# Fitting a helical minibinder to a Rieske domain

The site on this Rieske domain-containing protein from Alphaproteobacteria poses a problem of mixed chemistry. It consists mostly of loops, where aromatic rings and prolines lie among polar and charged groups. A binder has to cover the nonpolar surfaces without leaving the polar atoms beside them unpaired.

Target sequence: MSESEHVWRAVARVDEVMAGVVLEVAVGNKRVILVRVDGEVVAYQGTCPHQFARLGRGTIADGWLHCPHHRAKFQLTDGTCGPGWDLPALQRHDLRINDGAVHLQDPLE

Starting design, a minibinder of 82 residues: GPPPPDSLEDLRLVLRLERYVDRGDRRRARRVVRRLKRRHPDADDDQYDYMFYIADNGDDANARRLIRQYIRYLRRAVRAQQ

Modelled complex:
């Protein structure tokens, strides 16, 4: 597979992604989280920049994703880190919806 | 006991992890991950299972990006303590 080549892999049903709930999926061994932002499905890196905490075990409250470890939080709309921590923003992954399923690139960009 | 704070020791370890990962030295990379895990006993095993994946898969761009994100954070955290 060339450096720019990828395929689209179905990872979840669209209706499995519930508002206010973090859904963890994987492409190979890479963790990704799926969340609802204003009704739309959005994909972010599933590993927290702080100590590699598993964001799939995190919680959503008031538009923030709360890391399950040390209480860092990230805005759902753009992945930027909230006050109290100087962490980089979560990487957003491209996705496509086809036949009621969410697709991610394989390999992830 | 309470978790140890982020520190220069963590930064030095993660910089070493990056170097061993870049060189494909899986054995030494894994040893660094074990040391990081022991420094942070409050972390869930799941957190470090992924770091072991990173140690084994240095040719993975996503793995290298996660290391760099953590180095960036640690450099800023250490600087703020000075």
């Amino acid at each position: 597979m060339s450096e720019s080549e990828h395929v689209w892999r179905a990872v979840a049903r669209v209706d499995e992604v519930m508002a206010g709930v973090v859904l963890e999926v994987a492409v190979g061994n890479k963790r990704v989280i799926l969340v609802r932002v204003d009704g739309e499905v959005v994909a972010y890196q599933g590993t927290c920049p702080h100590q590699f905490a598993r964001l799939g075990r995190g919680t959503i409250a008031d538009g923030w994703l709360h890391c399950p470890h040390h209480r860092a939080k990230f805005q759902l709309t753009d992945g930027t880190c909230g006050p109290g921590w100087d962490l980089p923003a979560l990487q957003r992954h491209d996705l496509r919806i086809n036949d009621g399923a969410v697709h991610l690139q394989d390999p992830l960009e | 006991g309470p978790p140890p704070p982020d520190s220069l020791e963590d930064l030095r370890l993660v910089l070493r992890l990056e170097r061993y990962v870049d060189r494909g030295d899986r054995r030494r990379a894994r040893r660094v991950v074990r040391r990081l895990k022991r420094r942070h006993p409050d972390a869930d095993d799941d957190q470090y299972d992924y770091m072991f994946y990173i140690a084994d898969n240095g040719d993975d761009a996503n793995a290298r990006r996660l290391i760099r994100q953590y180095i960036r954070y640690l450099r800023r955290a250490v600087r703020a303590q000075q």

All structures here are computed, and every stated effect on binding comes from calculation rather than experiment. Each mutant is built on, and compared with, the best design so far, called the reference.

## Q47W

Binder Gln47, in helix 3, hydrogen-bonds to the backbone of target Gln51 and touches Phe52, Ala53 and His69. With Q47W, the design is predicted to bind more weakly. No reliable bound arrangement emerges, perhaps because the bulky indole cannot reproduce glutamine's close polar fit.

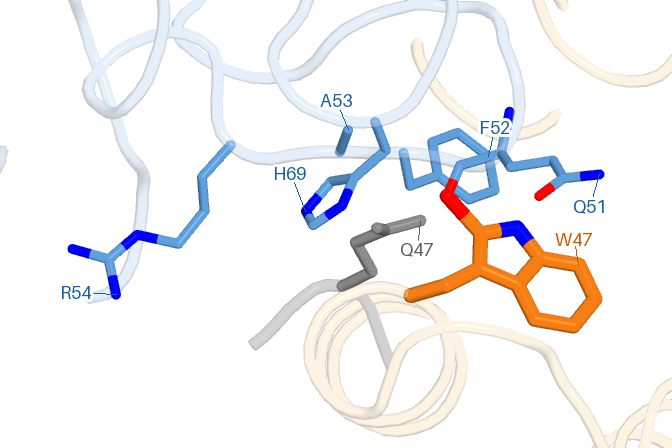
Q47W near target Gln51, Phe52, Ala53 and His69, with the old side chain gray, the new one orange and target residues blue. Each close-up shows one of several predicted models, with close polar atoms joined by dashes; only those that persist from model to model count as bonds in the text.

## Y70R

Y70R replaces a ring in binder helix 4 that lies against target His50, Gln51 and Phe52. The modelled interface deteriorates, and the binder's placement becomes uncertain. A flexible, charged chain is probably a poor substitute for a flat aromatic face here.

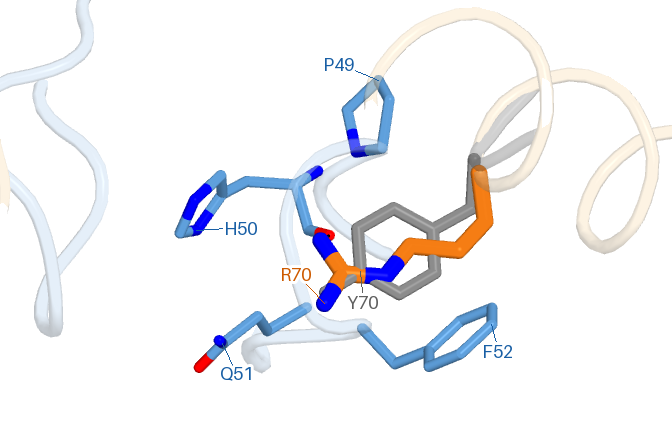
Y70R beside target His50, Gln51 and Phe52.

## A43T and Y73L

Binder Ala43, in a loop, grazes target His69, while Tyr73 in helix 4 rests against His50, Trp85 and Leu87. Together, A43T and Y73L are expected to reduce affinity. The mutant has no dependable pose. Losing the aromatic ring is a plausible cause, but the two effects cannot be separated.

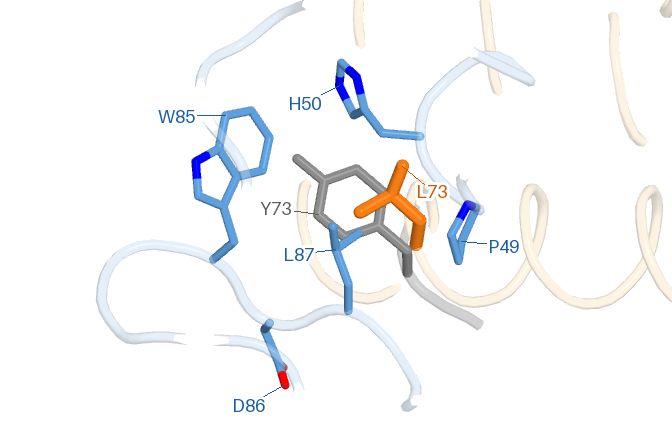
Y73L with target His50, Trp85 and Leu87.

## R65I

Arg65 in binder helix 4 hydrogen-bonds to target Gln45 and Gln91. The R65I mutant is predicted to bind more weakly, and its position on the target is unresolved. Isoleucine has neither the reach nor the donor groups to engage those amides, which may explain the loss.

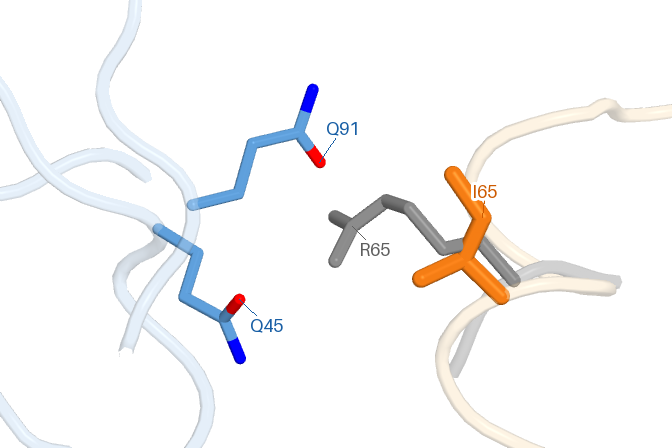
R65I facing target Gln45 and Gln91.

## N62Y

Near the start of helix 4, binder Asn62 touches only target Lys30. With N62Y, the modelled interface improves greatly, and the mutant becomes the reference.

Tyr62 keeps the Lys30 contact, reaches target His93 and Leu108, and hydrogen-bonds to the backbone of Arg31. The ring seems to cover a patch that asparagine is too small to fill. Elsewhere, binder Tyr48 meets target Phe52 as Leu66 leaves it, and binder Tyr50 trades target Arg31 and Thr47 for Asn29.

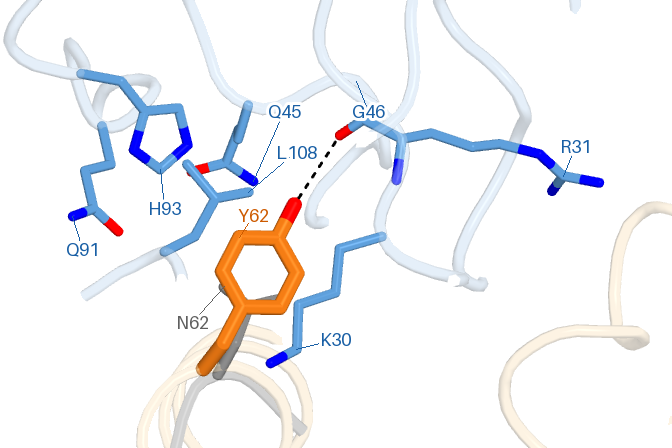
N62Y among target Lys30, Arg31, His93 and Leu108.

## A43L and D60M

These substitutions alter two binder loop residues: Ala43, at the fringe of target His69, and Asp60, which forms a salt bridge with target Lys30. Predicted binding is about the same, so the reference stays. Leu43 gains contact with target Gln51, while Met60 finds no lasting partner. Either both changes matter little or their effects cancel.

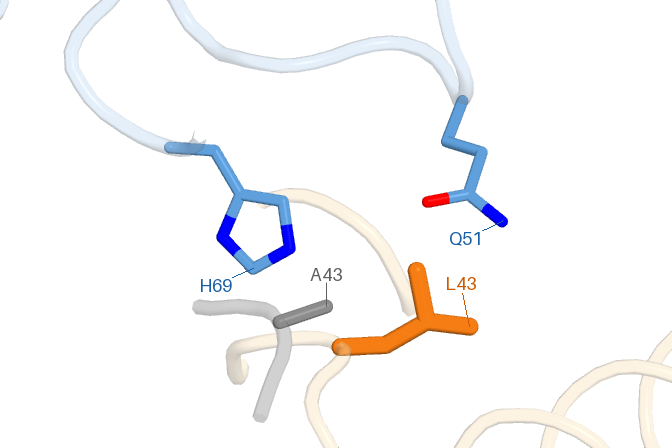
A43L near target Gln51 and His69.

## V21A and L66N

Binder Val21, in helix 1, makes no consistent contact with the target, while Leu66 in helix 4 touches target Thr47. The combination of V21A and L66N is expected to enhance affinity, and both are carried forward.

Ala21 remains off the interface, and Asn66 lies against target Phe52. Binder Tyr50 shifts onto target Thr47 and Phe52, and binder Gln47 adds a hydrogen bond to target His69. The gain may come from this repacking, though neither substitution can be credited alone.

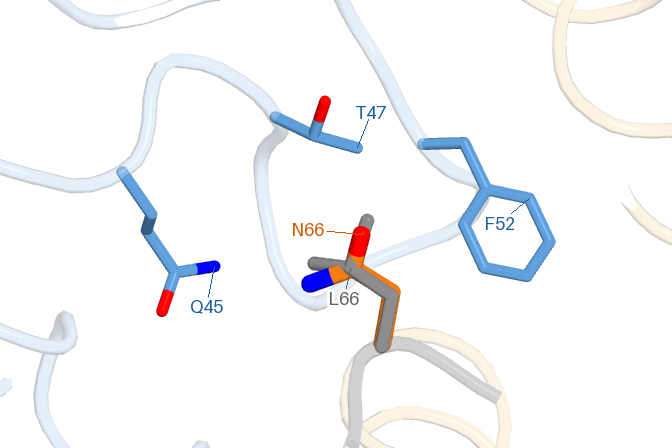
L66N with target Gln45, Thr47 and Phe52.

## Y62R

In the reference, binder Tyr62 contacts target Lys30, His93 and Leu108, and its hydrogen bond now goes to His93. Y62R is predicted to bind far more weakly. No trustworthy complex is obtained. Arginine removes the ring and would put a positive charge near target Lys30 and Arg31, both likely penalties.

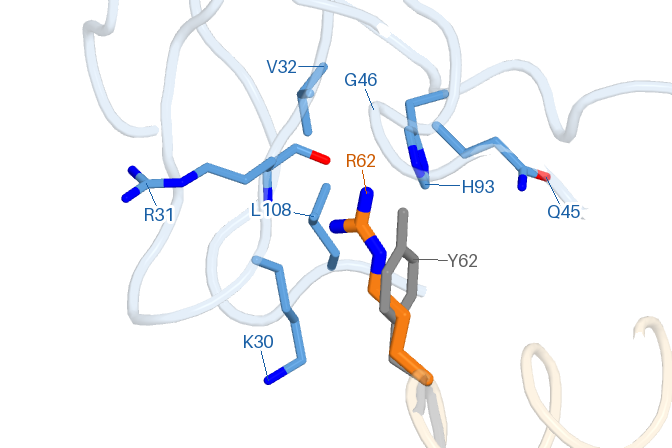
Y62R, laid onto the earlier design's pose, near target Lys30, Arg31, His93 and Leu108.

## Y73R

Binder Tyr73 spans target His50, Trp85, Asp86 and Leu87. On changing it with Y73R, the modelled interface deteriorates sharply, leaving no well-defined binding mode. Although Asp86 offers an opposite charge, this patch appears to prefer an aromatic ring, a reading that also fits the mutant containing Y73L.

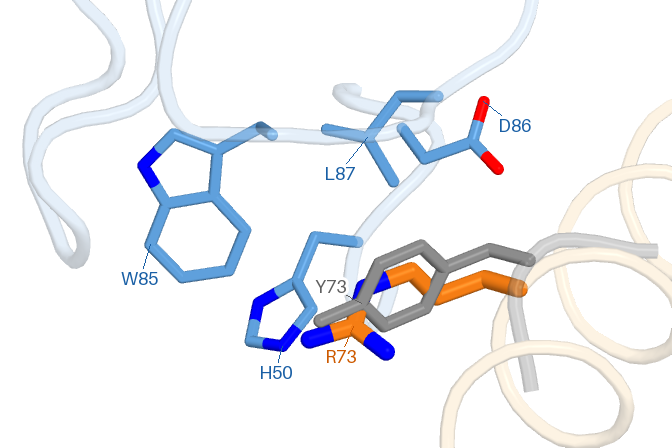
Y73R beside target His50, Trp85, Asp86 and Leu87.

## Y62F

Y62F removes only the hydroxyl of binder Tyr62, the group that hydrogen-bonds to target His93. The substitution is expected to reduce affinity. Phe62 still touches target Lys30, His93 and Leu108, but the hydrogen bond is gone, as are the packing of binder Asp42 against target His69 and of binder Ile67 against target Phe52. Since arginine fares worse still, both ring and hydroxyl seem to contribute.

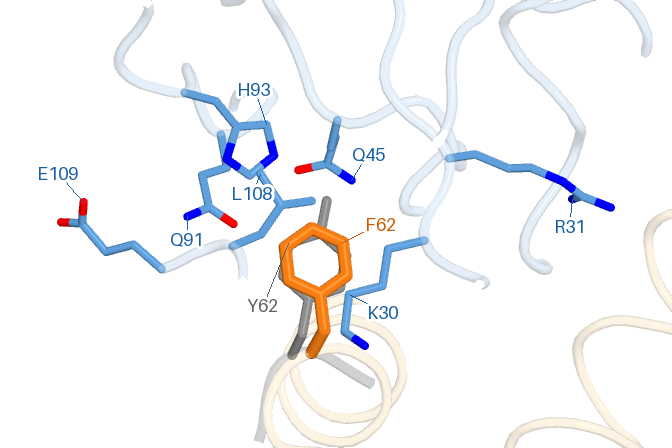
Y62F with target Lys30, His93 and Leu108.

## Q47P

Binder Gln47 now hydrogen-bonds to both the Gln51 backbone and His69 of the target, and touches Ala53. The Q47P mutant is predicted to bind much more weakly. Pro47 contacts target Phe52 and His69 but makes neither bond, and a new hydrogen bond from binder Asp44 to His69 evidently does not compensate. Proline may also distort helix 3.

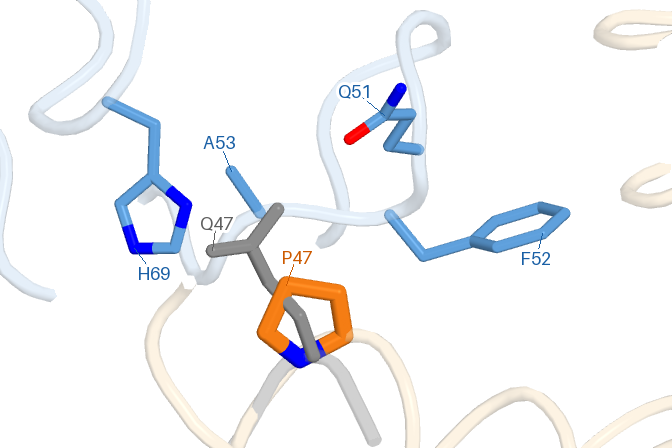
Q47P near target Gln51, Phe52, Ala53 and His69.

## R76G

Toward the end of helix 4, binder Arg76 forms a salt bridge with target Asp86. R76G leaves predicted affinity essentially unchanged and is not adopted. Glycine loses the contact entirely, which suggests that this peripheral ion pair is worth little, perhaps because water competes for both charges.

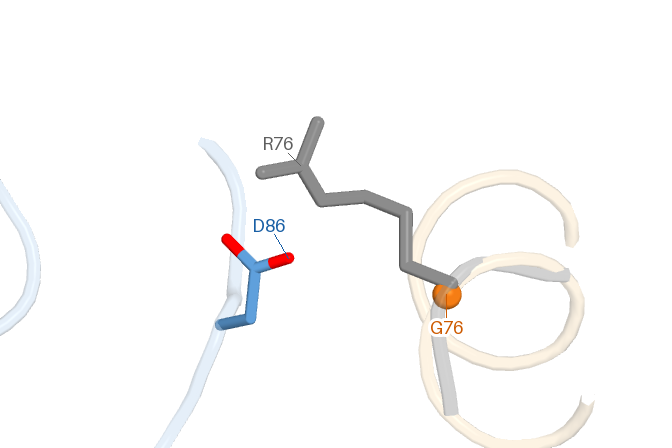
R76G opposite target Asp86.

## Q47K and R72N

Q47K replaces the binder amide bonded to target Gln51 and His69, and R72N shortens a helix 4 side chain that touches target Pro88. The modelled interface deteriorates severely, and the binder cannot be placed with confidence. Lysine donates hydrogen bonds but cannot accept them as glutamine does. That fits the other results at position 47, although R72N may share responsibility.

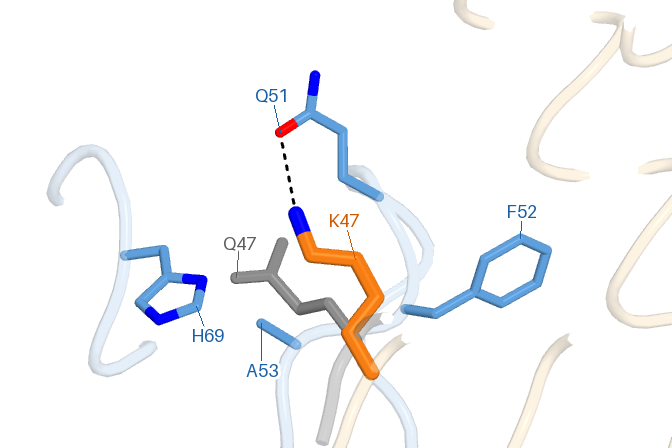
Q47K with target Gln51, Phe52, Ala53 and His69.

## D42V

Binder Asp42, in a loop, touches target His69 and hydrogen-bonds to it through the backbone. With D42V, the design is predicted to bind more weakly. Val42 loses steady contact with the target, and binder Gln47 no longer packs against His69. A branched, nonpolar residue may change the loop's shape enough to disturb both.

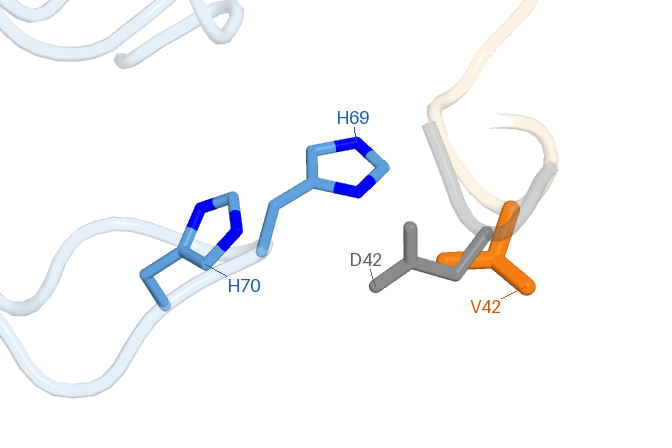
D42V near target His69 and His70.

## N66V

Binder Asn66 sits against target Phe52. N66V is expected to reduce affinity substantially. Val66 touches both Thr47 and Phe52, yet the hydrogen bonds from binder Gln47 to target His69 and from binder Tyr70 to target Gln51 disappear. Valine branches close to the backbone, unlike asparagine or the original leucine, and may therefore shift how helix 4 sits.

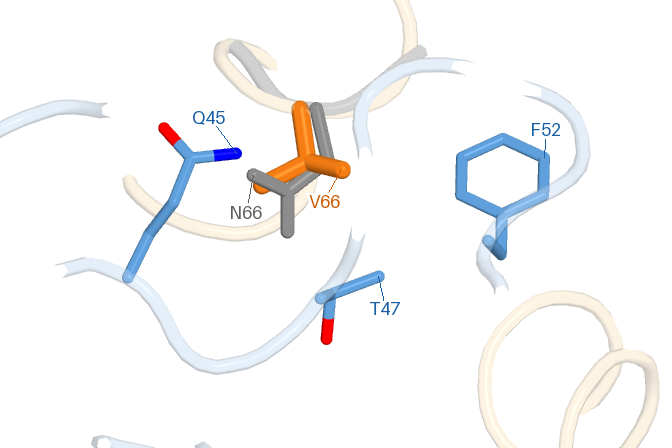
N66V with target Gln45, Thr47 and Phe52.

## I67L

Ile67, in binder helix 4, also contacts target Phe52. The modelled interface improves with I67L, making this mutant the reference. Leu67 only brushes Phe52. Binder Asp46 gains a salt bridge with target Arg31, while binder Asp42 and Tyr73 lose packing against target His69 and Asp86, respectively. These contacts do not clearly explain the gain; leucine's greater helix propensity may help.

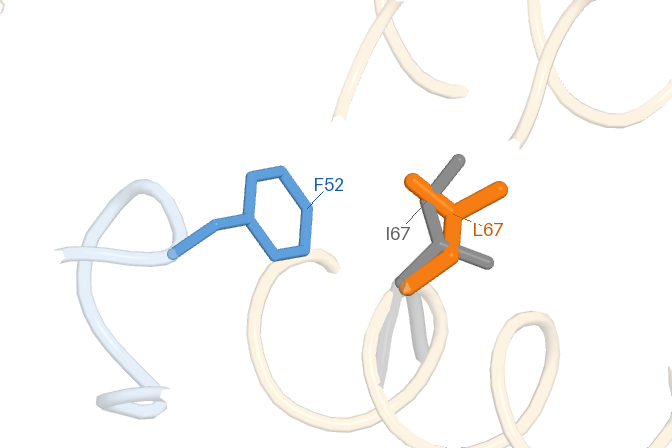
I67L next to target Phe52.

## E9A and N57E

Neither binder Glu9, in helix 1, nor Asn57, in a loop, contacts the target consistently. E9A with N57E makes no appreciable difference to predicted binding, and the reference is retained. The new side chains also stay clear of the target, so their altered charges probably have little to act on.

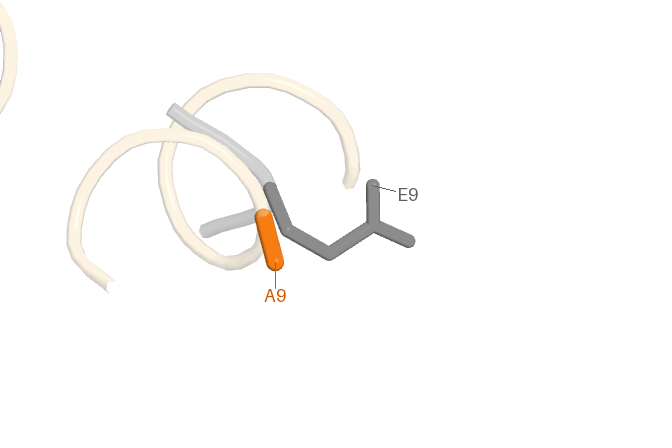
E9A, with no target residue close enough to be drawn.

## A43L and A61P

Binder Ala43 lightly touches target Gln51 and His69, whereas Ala61, at the start of helix 4, has no regular target partner. Carrying A43L and A61P, the mutant is predicted to bind more tightly and becomes the reference.

Leu43 settles against Gln51, and Pro61 stays off the interface. Proline often suits a helix's first turn and may steady the neighboring binder Tyr62. A43L gave no net gain alongside D60M, but neither pairing isolates its effect.

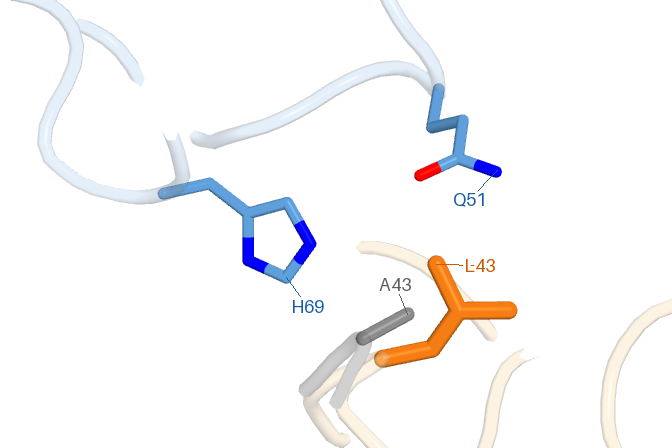
A43L beside target Gln51 and His69.

## Y53M

Tyr53, in binder helix 3, rests against target Asn29. After Y53M, the modelled interface is neither better nor worse, and tyrosine is kept. Met53 touches both Asn29 and Lys30, suggesting that this spot needs no aromatic ring.

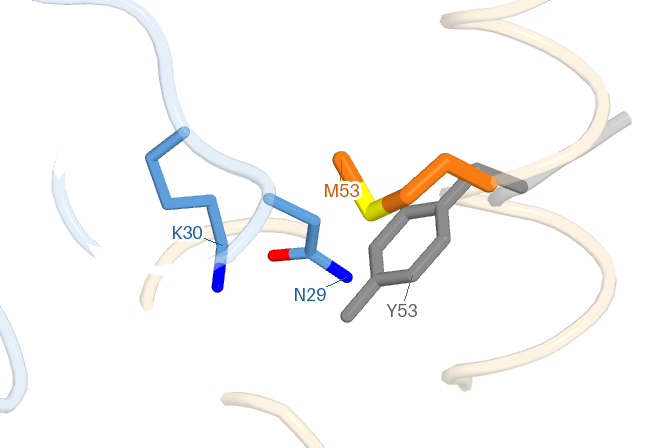
Y53M with target Asn29 and Lys30.

## The resulting design

The best design carries V21A, A43L, A61P, N62Y, L66N and I67L. It is predicted to bind far more tightly than the starting design, with a confidently modelled interface.

Final sequence: GPPPPDSLEDLRLVLRLERYADRGDRRRARRVVRRLKRRHPDLDDDQYDYMFYIADNGDDPYARRNLRQYIRYLRRAVRAQQ

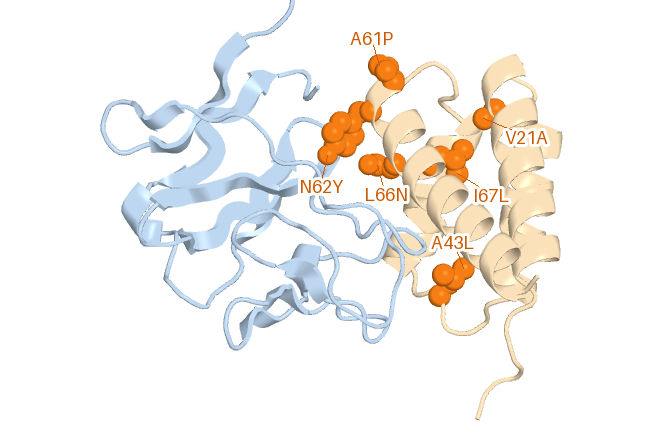
The whole final complex, with the target pale blue, the binder pale orange and side chains that differ from the start shown as orange spheres.

## What this target wants from a binder

The predictions favor aromatic rings along binder helix 4: Tyr62 against target Lys30, His93 and Leu108; Tyr70 against His50, Gln51 and Phe52; and Tyr73 against His50, Trp85 and Leu87. Arginine is disfavored at all three positions, and at 62 the hydroxyl matters as well as the ring.

They also favor specific polar groups on the binder: Gln47 for the target's Gln51 backbone and His69, Arg65 for target Gln91, and Asp42 beside target His69. Tryptophan or proline at 47, isoleucine at 65 and valine at 42 are best avoided.

Around target Phe52, fit appears to count for more than added hydrophobic contact. The preferred binder residues are Asn66 and Leu67, rather than β-branched valine and isoleucine. Leu43 and Pro61 are favored as a pair. Binder position 53 accepts methionine, and the outlying salt bridge from binder Arg76 can be given up with little predicted cost.